Q: The target is a globin domain-containing protein from Donghicola.

Target sequence: MTPFAISLVEETFAKIEPQSEAFARHFYDDLFASAPEVRPYFEGVDTEQQGKKLMAALSALVKGLNDLETTIPMVEELAKRHVAYGVQPDDYDKVGASLMRTLARALEEDFHQEAEMAWDETYSTMATVMKMAAYDEDTSSRSFRSTRHAGQKPFWKFW

Starting minibinder: PPRRPRMSPAALRMEEALMERLREAREEVRRDGSEESEEALRSVLLLVFLFFFPVFVFYGVDN

This is the structural model for those sequences.
């Protein structure tokens, strides 16, 4: 896992903040076009309101990287609620790809190669780990193949 | 239309691992206080945020 340069994240989102509603609209348009299987989950959902909530969360994230006293309790509360339980391993690829395309469209030449590589590497790593965790779970539930030693940590535990 | 399956514990395991890593990074900052330990904490926190990004996309969780 390669750490992000915090300044790259801050610069990226500072540039999209003046156009945040259009950015969110373009993001969801891209997501629905590239991953049409997710569209039914948004039936009856006010997508414009959803986009506003997304941009507010991203703004809080970016500001929170410089305010750890506020931010760490916030993410601990999200984890306590287990809000990520319904996210599927494949969702990381889909969401990451749409984010990258939308950033590239919004920023054009201002979306530098270093930032693009850092974002892509992070989401690809997460997608890979989530897919491997799903494979281990699937394999472990088949008892006739359960010969794995109990003392071995799953690979994602070494992060 | 089907909603996201509730039986995807891979996300739960990843969440638990990331939150444990965050706790460890906080302890290192408390114990050491070095610039390296603070940078590591911020990097883990960013990774935790990116882990939650699909949640914000699909569910619109309020902060």
């Amino acid at each position: 896992m390669t750490p992000f340069a915090i300044s790259l994240v801050e610069e990226t989102f500072a540039k999209i903040e003046p156009q945040s509603e259009a950015f969110a609209r373009h993001f969801y348009d891209d997501l629905f076009a590239s991953a049409p299987e997710v569209r039914p989950y948004f039936e009856g959902v006010d997508t414009e309101q959803q986009g506003k909530k997304l941009m507010a969360a991203l703004s809080a994230l970016v500001k929170g990287l410089n305010d750890l006293e506020t931010t760490i309790p916030m993410v601990e509360e999200l984890a306590k609620r287990h809000v990520a339980y319904g996210v599927q391993p494949d969702d990381y690829d889909k969401v990451g790809a749409s984010l990258m395309r939308t950033l590239a469209r919004a920023l054009e030449e201002d979306f530098h190669q270093e930032a693009e590589m850092a974002w892509d590497e992070t989401y690809s790593t997460m997608a890979t780990v989530m897919k491997m965790a799903a494979y281990d779970e699937d394999t472990s539930s088949r008892s006739f193949r359960s010969t794995r030693h109990a003392g071995q940590k799953p690979f994602w535990k070494f992060w | 239309p089907p909603r996201r399956p509730r039986m995807s514990p891979a996300a739960l395991r990843m969440e638990e691992a990331l939150m444990e890593r965050l706790r460890e990074a906080r302890e290192e900052v408390r114990r050491d206080g070095s610039e390296e330990s603070e940078e590591a904490l911020r990097s883990v926190l960013l990774l935790v945020f990116l882990f939650f990004f699909p949640v914000f996309v699909f569910y619109g969780v309020d902060n």

A: Every structure and binding effect described here is computed, and none is measured.

Q: The first trial makes S8H and F58Y. The binder's loop residue Ser8 only grazes the target, while Phe58, in its second helix, rests against target Val38, Phe42, Asp91 and Val95. What happens?

A: Predicted affinity is about unchanged, so the starting sequence remains the working design. His8 reaches target Pro89 and Ala134. Tyr58 keeps the old contacts, adds Tyr41 and hydrogen-bonds to Asp91, so this site seems to accept a hydroxyl without rewarding it.

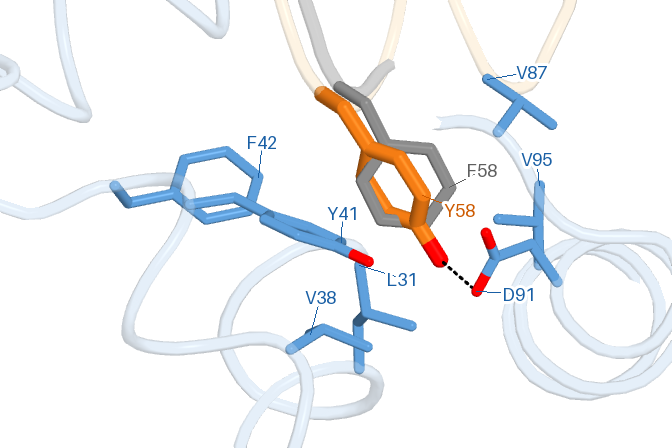
F58Y near target Tyr41, Phe42 and Asp91, with the old side chain gray, the new one orange and target residues blue. Throughout, dashed lines are the polar contacts of just the one model drawn; the text counts only contacts that most of the models share.

Q: What about L50W and F52R in the second helix? Leu50 touches target Trp119, Thr122, Tyr123 and Met126, and Phe52 touches Leu78, Ala79, Val83 and Ala84.

A: The pair performs about the same in silico and is not kept. Trp50 extends to target Leu58 and Leu99, suggesting room for a larger hydrophobic group. Arg52 retains Ala79 and hydrogen-bonds to the Val83 backbone, perhaps offsetting the lost ring.

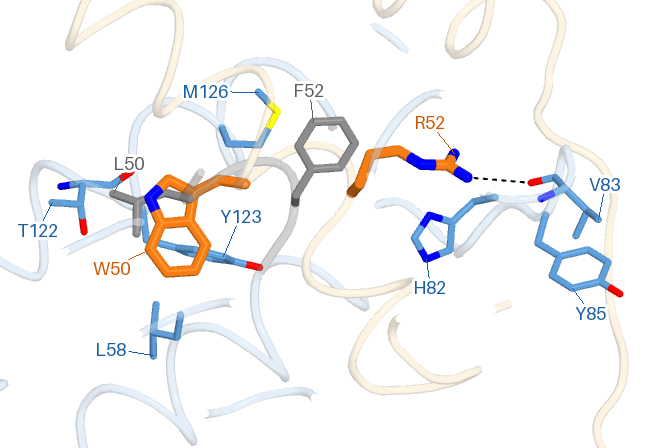
L50W and F52R with target Leu58, Val83, Tyr123 and Met126.

Q: And M14W with V55Y? Met14, in the first helix, meets target Met126, Val129, Met130 and Trp159. Val55, in the second, meets Val83 and Ala84.

A: Predicted binding holds level, and neither is adopted. Trp14 loses target Met126 and Tyr55 loses Ala84, so the extra bulk apparently finds nothing more to fill.

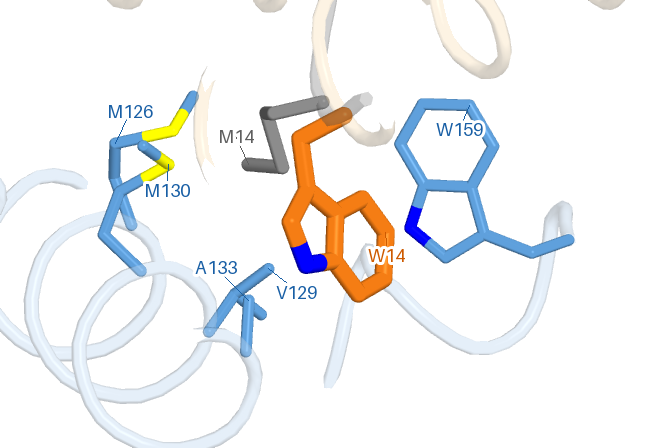
M14W beside target Val129, Met130 and Trp159.

Q: P2E and M7F alter the binder's opening loop, where Pro2 has no lasting contact and Met7 brushes target Tyr85. Do they matter?

A: Hardly: predicted affinity stays similar, and the working design stands. Phe7 settles against target Tyr85, but Glu2 finds no partner. A contact this peripheral may count for little.

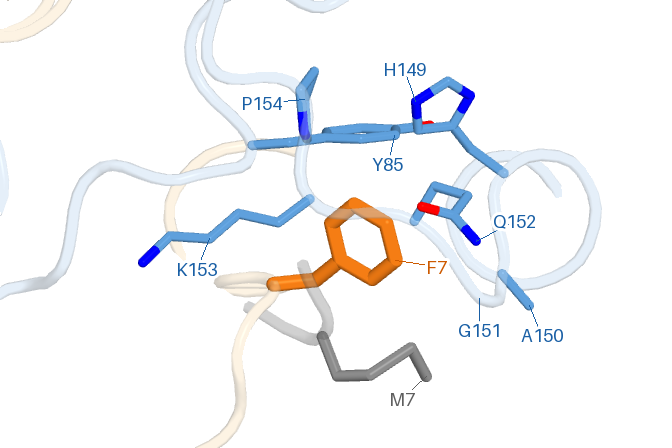
M7F next to target Tyr85.

Q: Next come R26W and P54I. Arg26, in the first helix, touches target Ile72 and forms a salt bridge with Glu76. Pro54, in the second, sits against Val87, Tyr92 and Val95.

A: This pair is predicted to weaken binding and is dropped. No reliable bound structure emerges. Losing the salt bridge could matter, as could replacing a compact proline with a branched side chain, but this trial cannot separate them.

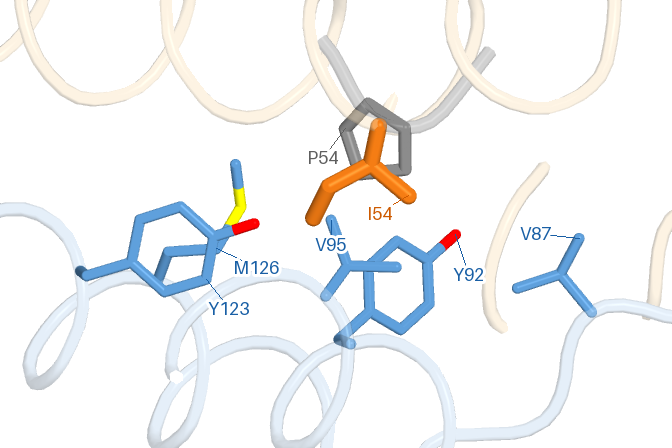
P54I among target Val87, Tyr92 and Val95.

Q: How do S8T and F53L fare? Ser8 lies at the interface's edge, and Phe53, in the second helix, reaches target Phe27, Leu54, Leu58, Val95, Leu99 and Tyr123.

A: There is no clear difference in silico, so neither stays. Thr8 has no steady partner, and Leu53 holds only target Val95 and Tyr123. The contacts don't explain why that loss costs so little.

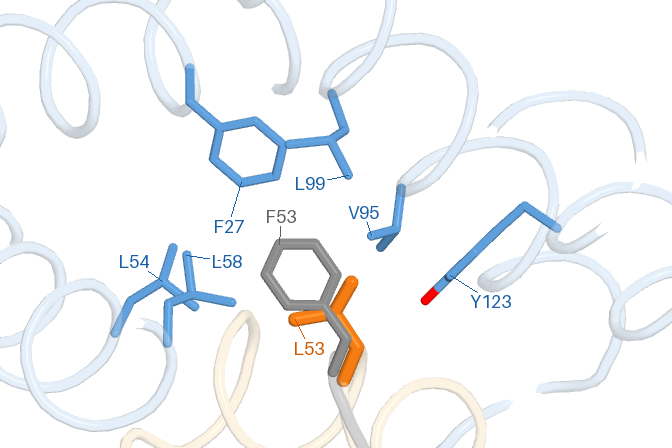
F53L with target Phe27, Leu54, Val95 and Tyr123.

Q: Now R26W is paired with E38R. Arg26 contacts target Ile72 and Glu76, while Glu38, in the second helix, has no stable partner. The result?

A: Predicted affinity increases, and both changes enter the working design. Trp26 lies against target Glu69 and Ile72, and Arg38 forms a salt bridge with Glu69. Turning a negative charge positive beside that acid plausibly helps, though neither change is isolated. Pro54's replacement now looks the likelier cause of the earlier setback.

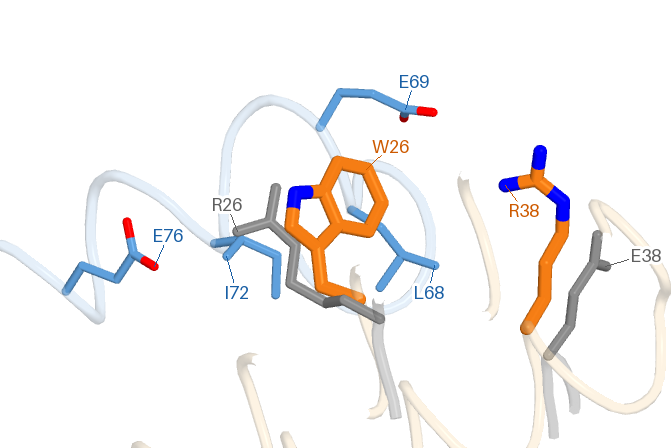
R26W and E38R near target Glu69, Ile72 and Glu76.

Q: What of P5S and L41I? Pro5, in the opening loop, touches target Gly86, and Leu41, in the second helix, touches Leu68 and Ile72.

A: They leave predicted binding much as it was and are set aside. Ser5 loses its contact, while Ile41 keeps the same partners, as might be expected of a similarly sized hydrophobic residue.

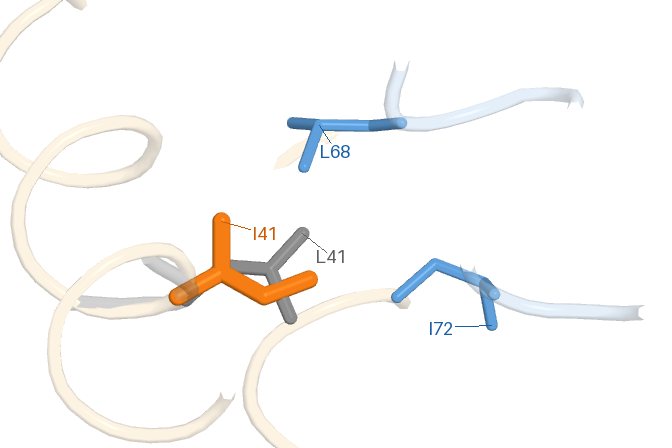
L41I against target Leu68 and Ile72.

Q: Then R4Y and L50E? The loop's Arg4 skims target Tyr41, and Leu50 now rests on Thr122 and Tyr123.

A: Predicted affinity decreases sharply, with no dependable pose, and both are discarded. Position 50 accepted tryptophan, so the likely problem is a charge buried in hydrophobic surroundings, although R4Y may contribute.

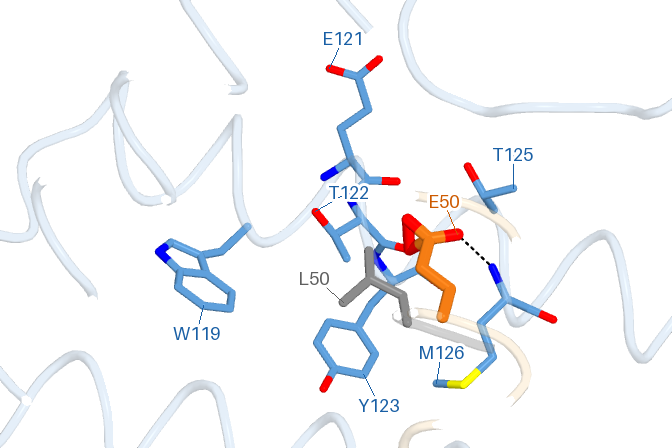
L50E near target Trp119, Thr122, Tyr123 and Met126.

Q: Consider E15Q and L46F. Glu15, in the first helix, touches target Ala79 and hydrogen-bonds to His82. Leu46, in the second, touches Met1 and Val9.

A: The variant matches the working design in silico and does not replace it. Gln15 hydrogen-bonds to the backbone of target Ala79 instead. Phe46 adds Ile6, Trp119 and Thr122, but contacts lost elsewhere may cancel any gain.

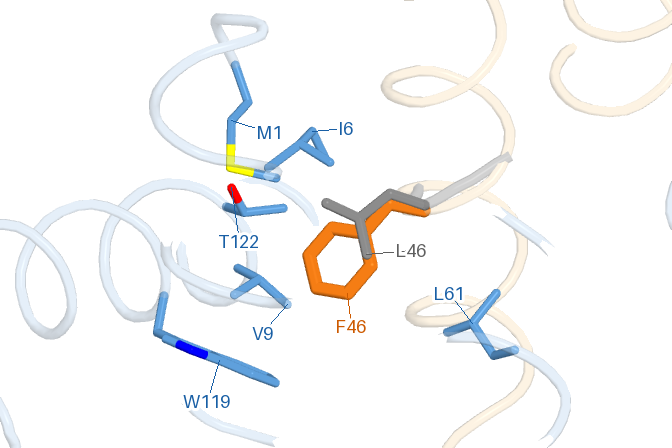
L46F with target Ile6, Val9, Trp119 and Thr122.

Q: What follows from F52K and F58E? Phe52 covers target Leu78, Ala79, Val83 and Ala84, and Phe58 contacts Val38, Phe42, Asp91 and Val95.

A: They are predicted to weaken binding greatly and are rejected. The complex cannot be modelled with confidence. Since position 52 tolerated arginine, suspicion falls on Glu58, which would put an acid among hydrophobic groups and near target Asp91.

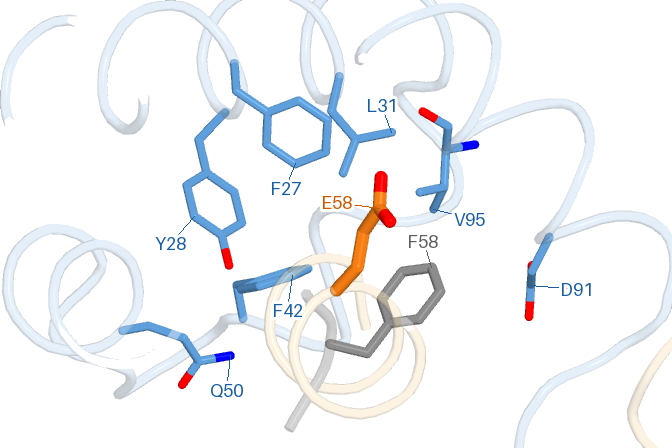
F58E, laid onto the earlier design's pose, near target Phe42, Asp91 and Val95.

Q: And W26H with F51V? Trp26 touches target Glu69 and Ile72. Phe51, in the second helix, touches Ala84, Tyr92, Met126 and Met130, and its backbone hydrogen-bonds to Tyr92.

A: This variant underperforms badly in silico and goes no further. His26 keeps only target Ile72. Val51 preserves the backbone bond but none of the ring's packing, probably leaving a hollow, though both changes may share the blame.

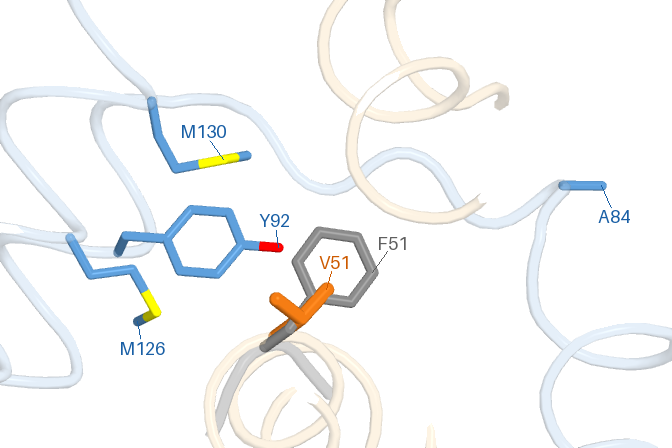
F51V with target Ala84, Tyr92, Met126 and Met130.

Q: How about F51L and P54W? Both original residues touch target Tyr92, with Phe51 also against Met126 and Met130, and Pro54 against Val87 and Val95.

A: A large decrease in predicted affinity rules the pair out, and no trustworthy pose is found. Leucine may underfill the ring's space, while tryptophan may crowd a site suited to proline.

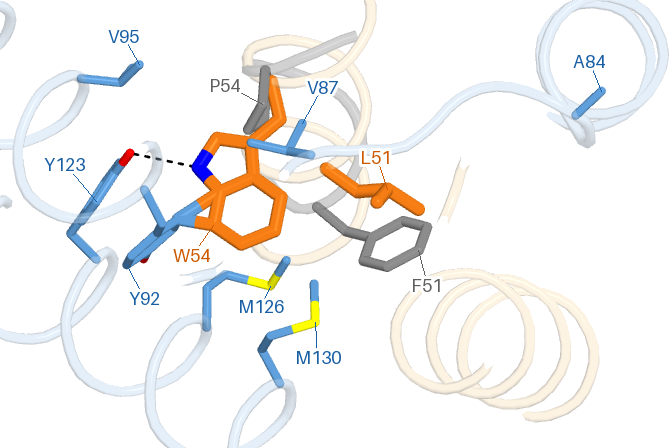
F51L and P54W among target Val87, Tyr92, Val95 and Met130.

Q: E39M and L47I both lie in the second helix. Glu39 just reaches target Ile6, and Leu47 touches Met1 and Trp159. What is their effect?

A: Together they are predicted to weaken binding, so neither is retained. Met39 meets target Pro3 and Ile6, while Ile47 trades its partners for Met126. The salt bridge from binder Arg38 to target Glu69 also disappears, but it vanished in the P5S and L41I trial without penalty, so the cause is uncertain.

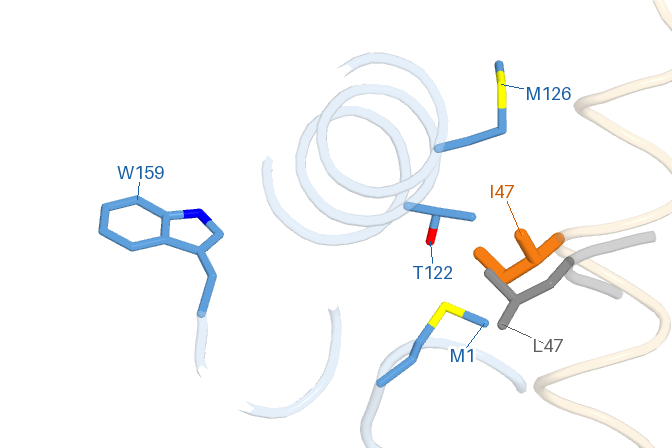
L47I near target Met1, Met126 and Trp159.

Q: What about S8V and V57F? Ser8 now makes a backbone hydrogen bond with target Tyr85. Val57, in the second helix, nestles against Phe27, Tyr28, Leu54 and Val95, its backbone bonding to Tyr28 and Gln50.

A: Predicted affinity decreases steeply, without a credible pose, and the pair is dropped. Position 8 tolerated histidine and threonine, so the likelier explanation is that phenylalanine overfills valine's pocket.

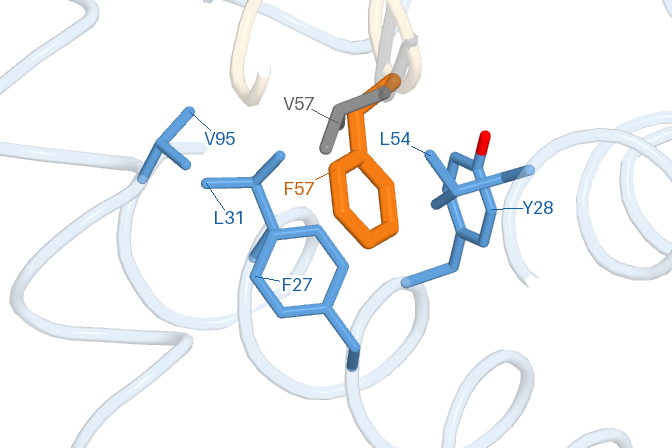
V57F among target Phe27, Tyr28, Leu54 and Val95.

Q: And S43P with L45Q, in the second helix? Ser43 touches target Met1, and Leu45 touches Leu65 and Thr71.

A: The pair underperforms by a wide margin in silico and is not kept. The binder shifts, Pro43 meets target Ile6, and Gln45 only skims Leu61, Gly64 and Leu68. Proline may distort the helix, and a polar amide probably suits this hydrophobic patch poorly.

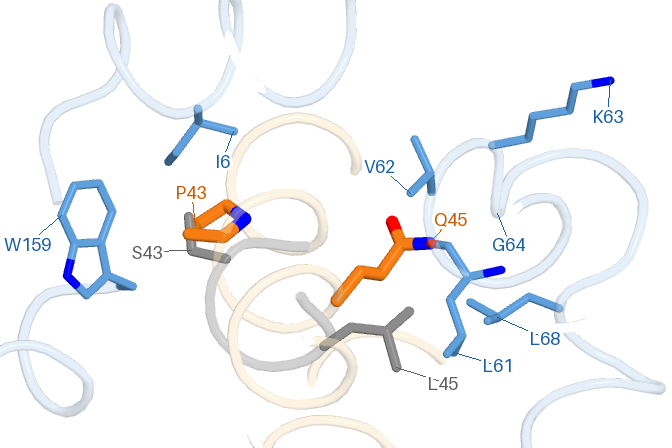
S43P and L45Q near target Ile6, Leu61, Gly64 and Leu68.

Q: Now L46F comes with V55K. Leu46 touches target Met1 and Val9, and Val55 touches Val83 and Ala84. What happens?

A: These changes are predicted to strengthen binding greatly, and both join the working design. The binder repositions, with Phe46 against target Phe4, Val9, Leu61 and Trp119. Lys55 hydrogen-bonds to the backbones of His82, Val83 and Tyr85, where a helix ends and exposed carbonyls would welcome a positive charge. L46F brought no gain alongside E15Q, which points toward the lysine, though the two may cooperate.

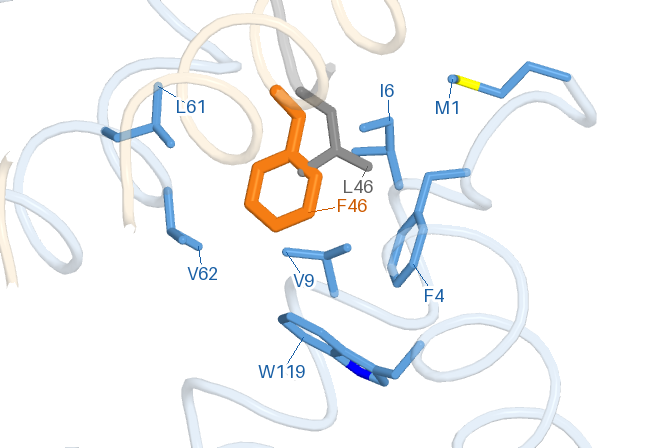
L46F with target Phe4, Val9, Leu61 and Trp119.

Q: What do F51H and V61F do? Phe51 contacts target Tyr92, Met126 and Met130, and Val61, in the binder's closing loop, contacts Lys53, Ala57 and Leu78.

A: Predicted affinity decreases heavily, and both are rejected. His51 keeps the target's methionines but loses Tyr92, including the backbone bond, while Phe61 exchanges Leu78 for Leu54. A smaller, more polar ring probably fits position 51 poorly, though V61F could also be responsible.

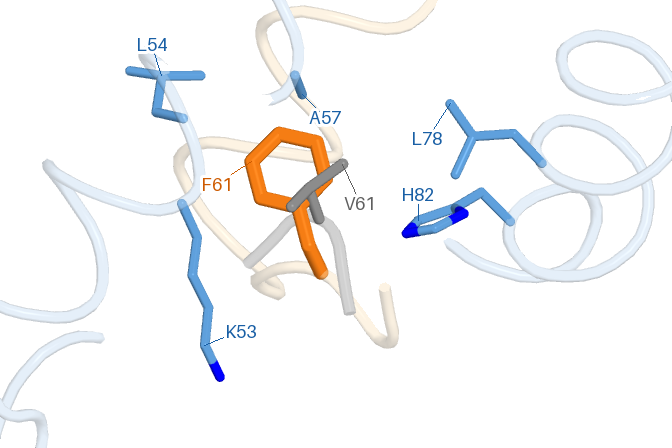
V61F near target Lys53, Leu54, Ala57 and Leu78.

Q: Which design comes out best?

A: The one carrying R26W, E38R, L46F and V55K, which far outperforms the start in silico and has a confidently modelled interface.

Final sequence: PPRRPRMSPAALRMEEALMERLREAWEEVRRDGSEESREALRSVLFLVFLFFFPKFVFYGVDN

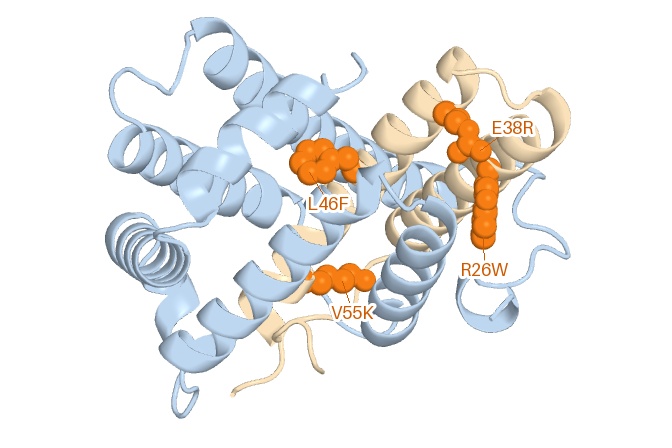
The final complex, with the target pale blue, the binder pale orange and the changed side chains as orange spheres.

Q: What does this target want from a binder?

A: The predictions favor a hydrophobic second helix as the core of the interface. On the binder, that means leucine at 45, phenylalanine at 46 and 51, leucine or tryptophan at 50, compact proline and valine at 54 and 57, and an aromatic ring at 58. Every replacement of Phe51 fared far worse, though always alongside another change.

They also favor lysine at 55, facing the backbone of target His82, Val83 and Tyr85, and tryptophan at 26, against target Ile72. Arginine at 38 arrived with that tryptophan, although its salt bridge is absent from the final model. Binder positions 8, 41, 52 and 53 appear more forgiving.

The predictions argue against acids at 50 and 58, extra bulk at 54 and 57, smaller side chains at 51, and proline at 43 combined with a polar residue at 45.